Student: How does a binder hold a site where greasy, aromatic side chains lie among arginines and lysines?

Tutor: It has to cover the nonpolar surface without stranding charges away from water or a partner. Here that surface belongs to an SMP-LTD domain-containing protein from Vitrella brassicaformis. Every structure and outcome we discuss is computed, not measured in a lab.

Student: The target is: MPDISRSATSRSLLRFPRFRMPSRQLRMEIDADCSFWKDGARVGFGATSTQVVSVRSQLDTWESWFRSPGRVLEAQWPPNLLERIGEDGQGETYRATLFSISLLGFKLSPPSVGVRVTSRGPTVIVQAFDVDIPGVRRVLGKRFEETLAVDIKGNLTCTTPREAVPTKVELLVDVAFNAEAIVPAPLSWTPETAFRLAATGLARQILTFSLGSFSTRVVGAFREYERREGGRVTV

Our first template, the design to beat, is this 77-residue minibinder: MKKRKMNEKQKKEFLRALREQAKGILERIEELENPNEEERKFLGLSKEEYLKAKKRQTKESIIIHLLMVETFLKYAN

Folding the sequences together gives this model.
Amino acid sequence: MPDISRSATSRSLLRFPRFRMPSRQLRMEIDADCSFWKDGARVGFGATSTQVVSVRSQLDTWESWFRSPGRVLEAQWPPNLLERIGEDGQGETYRATLFSISLLGFKLSPPSVGVRVTSRGPTVIVQAFDVDIPGVRRVLGKRFEETLAVDIKGNLTCTTPREAVPTKVELLVDVAFNAEAIVPAPLSWTPETAFRLAATGLARQILTFSLGSFSTRVVGAFREYERREGGRVTV
Amino acid sequence: MKKRKMNEKQKKEFLRALREQAKGILERIEELENPNEEERKFLGLSKEEYLKAKKRQTKESIIIHLLMVETFLKYAN
């Protein structure tokens, strides 16, 4: 069924369900928005998310850990999926392997992503670059591969609640994802409903990967760092 | 929009695109049969939660592939 009354740009916002963590020591709220647009054969979508995680902890220990943003990344990423490249004027750089993603229903090989990490005050800033998705040319075409643009940025901020409770820290996790590409014929003929379903599924996958698991993992990694700091002082 | 006639190059590309849709469906079925435990653990999901998420993903993916196949067949003539 041909779709379209929306031949120009159309954007829609989708809200993901509230995501609950099963841990009683960990509270998590997730608010996420998703957008999609199509302009001829060019298709784009994005997702933004904000999480607040409350942790019984000491803020100064979190701040100390965040001064080593590369260590924060390394401690929470599977070691076989992360390789340190070096450092440039904008931060420490890594090559990260993600898990498989879905594009237009296809399961694609795990992407490889450049990651630049730095810190600014109480915030660790993570910026993706040089995204490589093996197999995308085969299933989506050369023009899709050549025009694919992906922008992923994350901020992880440690702070206290307004009520200055010394044993409580709030982690603010912000993620922004945007991607666009040209979808060549015959794939460009796909009905808008299929594009919207694919965009929603991809956004859900990326946000689940980036936010739910990442937020939980950062707390676990911090507990390990905290334990090591407690054990370092013996005298 | 209607397509009446394709040259041989266009016919070859349509057949390739159709084949990729079928492969995509089969890959999703295989994923359900062979869960990625490393991914599940990284995501922090129970086996039930992971399977539920993958079933949803598979259903949505198959629907997308079937919609594309339907569209291709309408325009191949």

Do the binder mutations R16→K, E38→Q and M68→L weaken or strengthen its grip?

Tutor: Neither; the predicted grip is essentially unchanged, so the template stays. K16 loses the hydrogen bond to the target's R138 backbone, and Q38 only grazes target N80, which E38 hydrogen-bonds. L68 keeps target T190 and trades L104 for L187.

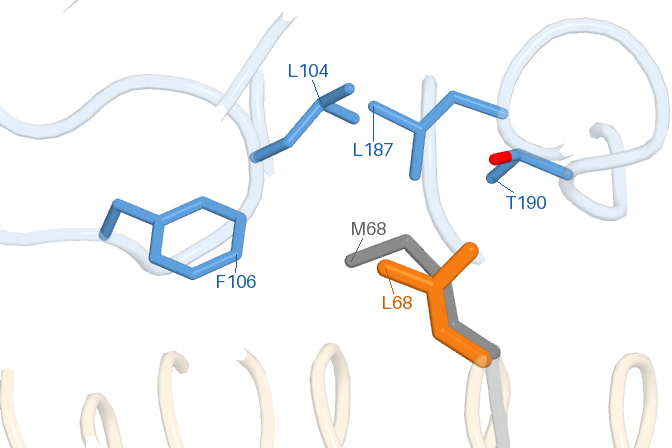
M68→L near target L104, L187 and T190, with the old side chain gray, the new one orange and the target blue. Only one of the repeated predictions is pictured each time, with dashes for its possible hydrogen bonds; some don't hold up in repeat predictions, and the text doesn't count them.

Student: Would M1→W, R56→W and I63→E mature affinity?

Tutor: No, predicted affinity erodes. The tryptophans merely brush the target, W1 at W189 and W56 at R204. E63 puts a carboxylate against the target's greasy L197, where isoleucine sat. That may be costly, though the mutations aren't separated.

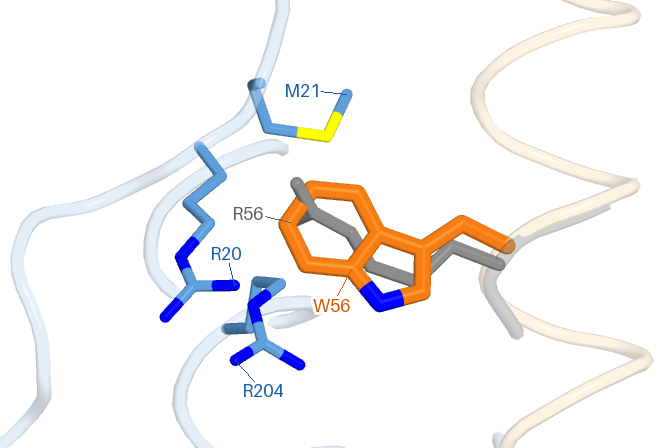
R56→W with target R20, M21 and R204.

Student: Good or bad for binding: F42→Y?

Tutor: Neither, by prediction. This ring in the binder's second helix keeps target P78 and F209 but leaves F99 and R217. The added hydroxyl finds no hydrogen-bond partner.

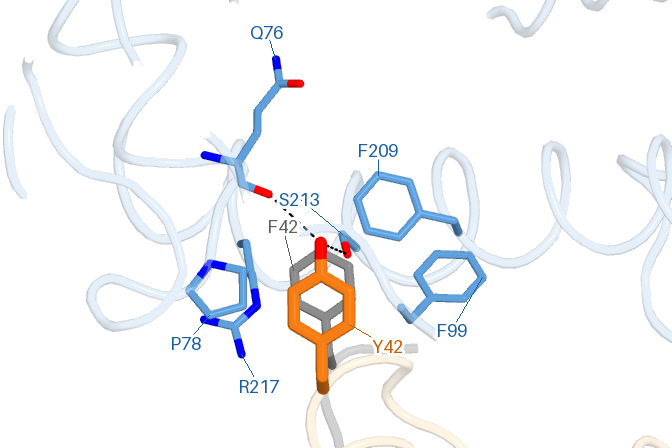
F42→Y among target P78, F99, F209 and R217.

Student: Could I64→M weaken the interaction?

Tutor: Yes, the prediction is weaker. Both residues, in the binder's third helix, touch target L104, G105, L197 and A198, so contacts don't explain it. Perhaps branched isoleucine fits more snugly than flexible methionine.

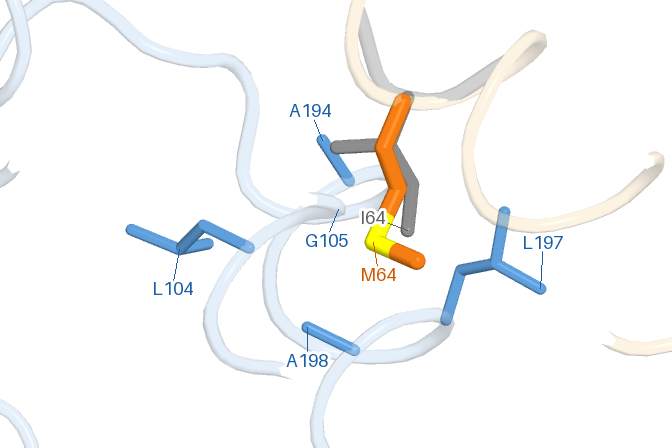
I64→M amid target L104, G105, L197 and A198.

Student: What is the predicted effect of R28→V?

Tutor: None. Arginine, on the first helix, hydrogen-bonds to target S102 and the backbone of G105 and F106, while valine hardly reaches the target. Those bonds seem dispensable, perhaps because water serves as well.

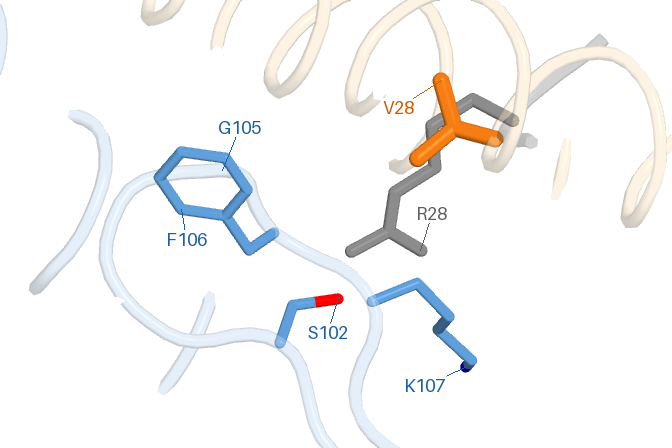
R28→V beside target S102, G105, F106 and K107.

Student: Do K52→E, Q57→I and M68→L loosen or tighten the hold?

Tutor: They loosen it greatly in the prediction, and the binder sits differently. Position 52 has no stable contact either way, I57 loses glutamine's hydrogen bond to target S102, and L68 now meets target L104 and A194. Since M68→L appeared in a neutral step, I suspect the other mutations or the combination.

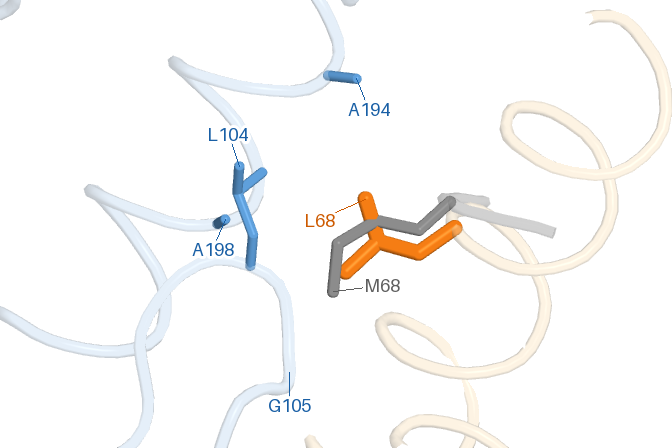
M68→L near target L104 and A194, with the old binder laid onto the new pose.

Student: Would R16→Q, F42→P and L43→V improve affinity?

Tutor: No, predicted affinity falls sharply. Q16 lets go of target R138, P42 loses target P78 and R217, and V43 shifts from target T208 and F209 toward S213 and R217. Proline removes an aromatic ring and a backbone NH, so it may disturb the second helix, but it isn't tested alone.

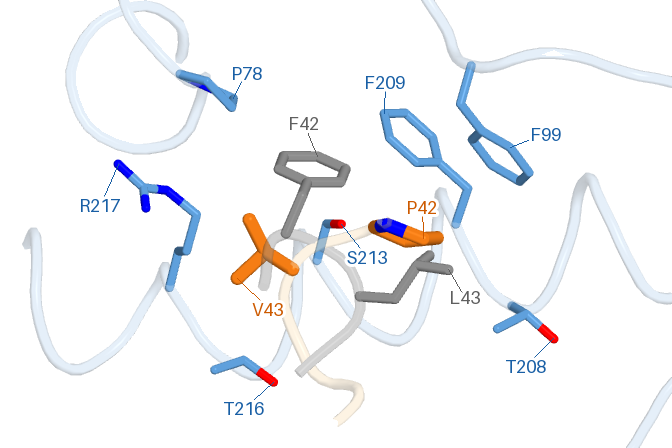
F42→P and L43→V near target P78, F99, F209 and R217.

Student: Is R16→K by itself good or bad?

Tutor: Neither, as modelled. Lysine keeps the charge but drops the hydrogen bond to the target's R138 backbone, which apparently contributes little.

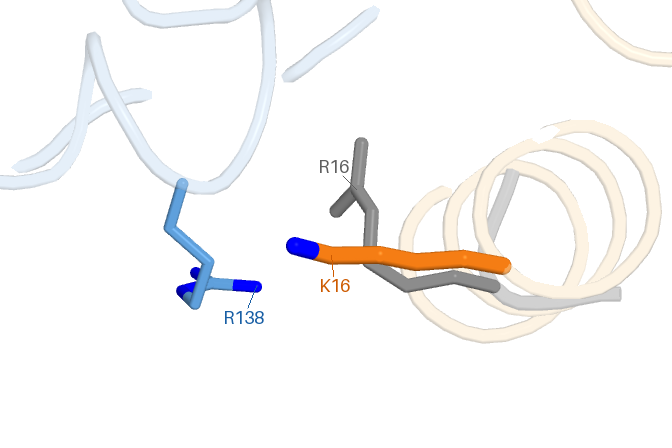
R16→K beside target R138.

Student: Could L43→M weaken binding?

Tutor: Unlikely; it is predicted to stay similar. Methionine keeps target T208 and loses F209, suggesting that leucine's exact shape isn't essential.

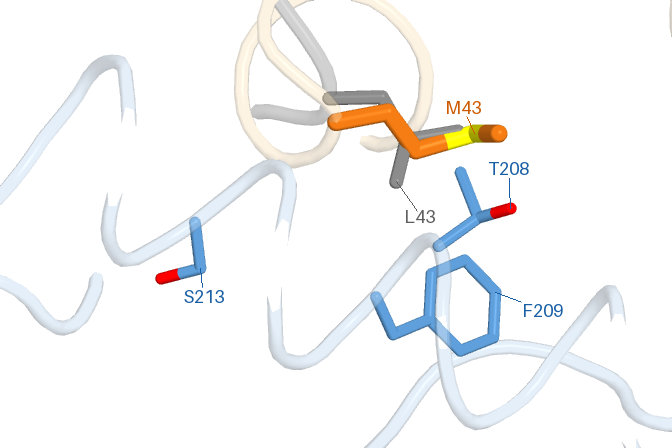
L43→M near target T208 and F209.

Student: A verdict on the predicted effect of E38→Q, L43→A and M68→F?

Tutor: Improvement. This becomes the template. F68 keeps target L104 and T190 and adds L187 and F195, plausibly filling that nonpolar patch more fully. Q38 retains glutamate's contacts with target N80 and F99. Little A43 still touches target F209, which binder E39 and L45 now reach too. No mutation can take sole credit.

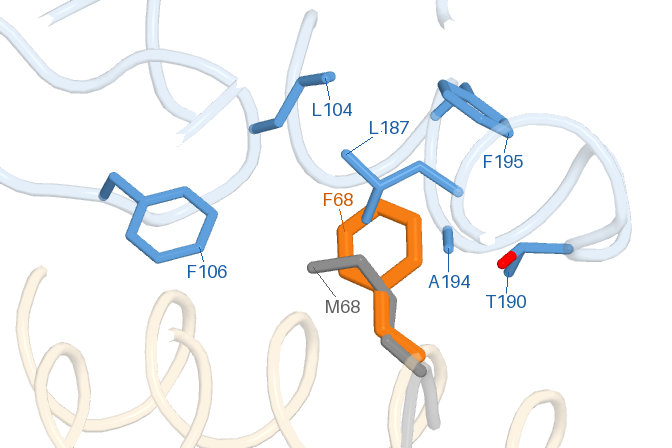
M68→F among target L104, L187, T190 and F195.

Student: On that template, do L45→F, K54→D and L67→T weaken or strengthen the grip?

Tutor: They weaken the predicted grip. F45, in a binder loop, slides from target F209 to T208, and D54 loses lysine's contact with F209. T67 still meets target A194, but is smaller and more polar. New salt bridges to target K107 apparently don't make up for the thinner nonpolar cover.

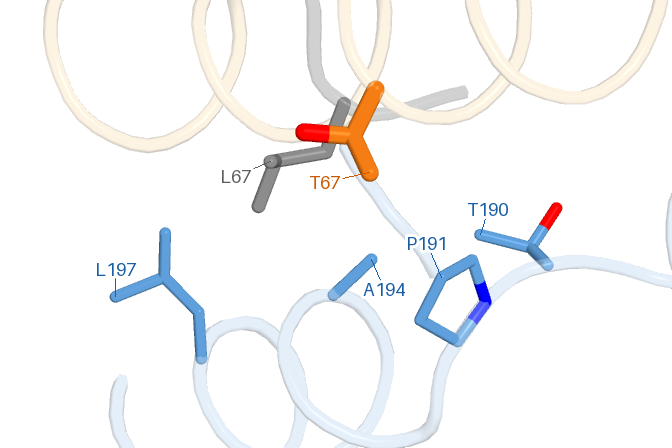
L67→T near target A194 and L197.

Student: Would M6→F mature affinity?

Tutor: No, predicted affinity stays flat. Methionine has no lasting contact from this loop, and phenylalanine reaches target W189. A ring at the rim may stay too exposed to help.

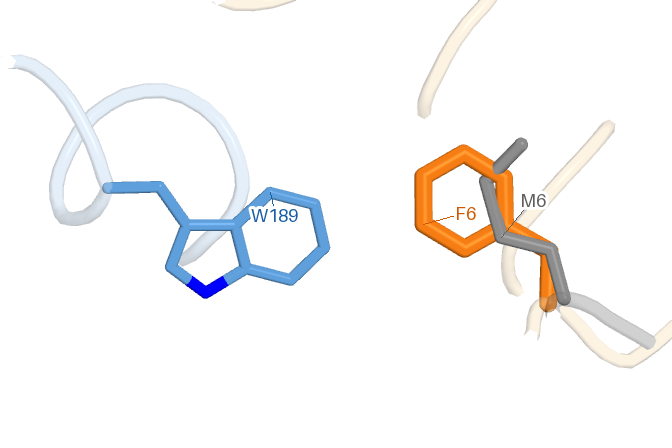
M6→F beside target W189.

Student: Good or bad: S61→L?

Tutor: Good, by prediction, and it is carried into the template. Both residues lie against target G105. Glycine has no side chain, so leucine may fill space that serine leaves open. Elsewhere, binder M6 and Q10 gain contact with target P186, while binder R28 loses its bonds to the target backbone. The gain belongs to this mutation, though its mechanism is uncertain.

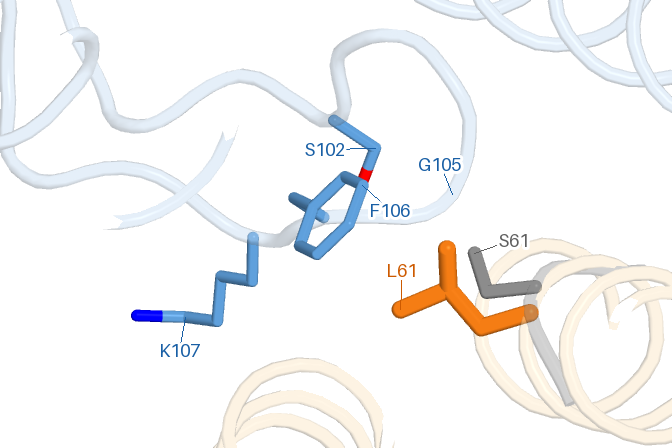
S61→L near target G105 and F106.

Student: Could M6→Q, Q10→N and R56→Y weaken the interaction?

Tutor: Yes, greatly, according to the prediction, and the pose changes. Q6 gives up target P186 and W189, and N10 also leaves P186. Y56 moves away from the like charge of target R204 to lie on T190, P191 and A194, hydrogen-bonding to the W189 backbone. Those contacts belong to a different placement and don't reveal the culprit.

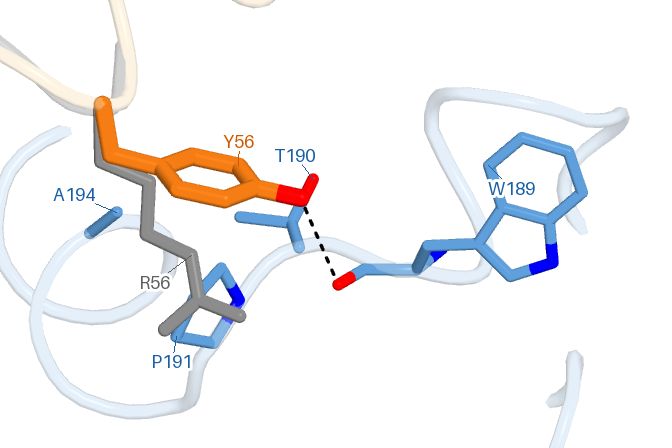
R56→Y near target W189, T190, P191 and A194, with the old binder laid onto the new pose.

Student: What change is predicted for R16→K on this template?

Tutor: None. Lysine only skims target R138, and losing arginine's hydrogen bond again seems harmless.

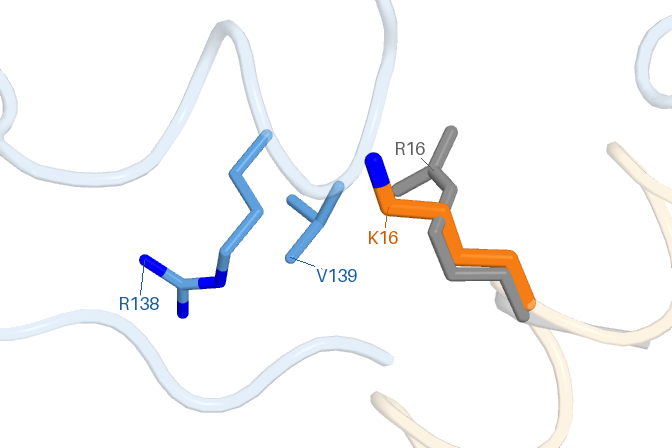
R16→K near target R138 and V139.

Student: Which design comes out best overall?

Tutor: The one carrying E38→Q, L43→A, S61→L and M68→F. It is predicted to bind far better than the start, with a confidently modelled interface: MKKRKMNEKQKKEFLRALREQAKGILERIEELENPNEQERKFAGLSKEEYLKAKKRQTKELIIIHLLFVETFLKYAN

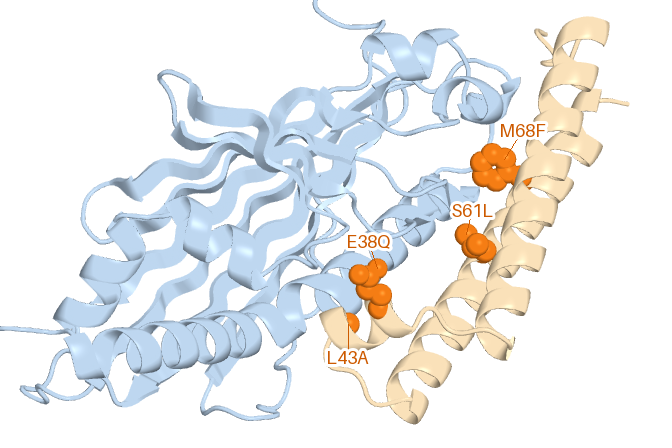
The final complex, with the target pale blue, the binder pale orange and side chains that differ from the start as orange spheres.

Student: So what does this target want?

Tutor: The predictions favor a nonpolar face on the binder's third helix: leucine at 61 over target G105, and isoleucine rather than methionine at 64 against target L197 and A198. Binder I63, L67 and F68 extend that face, with the ring reaching target L187 and F195, though their support comes from grouped mutations. On the second helix, they favor an aromatic at 42 near target P78 and tolerate a small residue at 43, with binder L45 and K54 helping cover target F209.

The hydrogen bonds from binder R16 and R28 look optional. The predictions argue, more tentatively, against proline at 42 and against polar replacements at 63 and 67. They also advise against stripping contacts from the target's F209 or P186, and against counting on extra rings at the rim.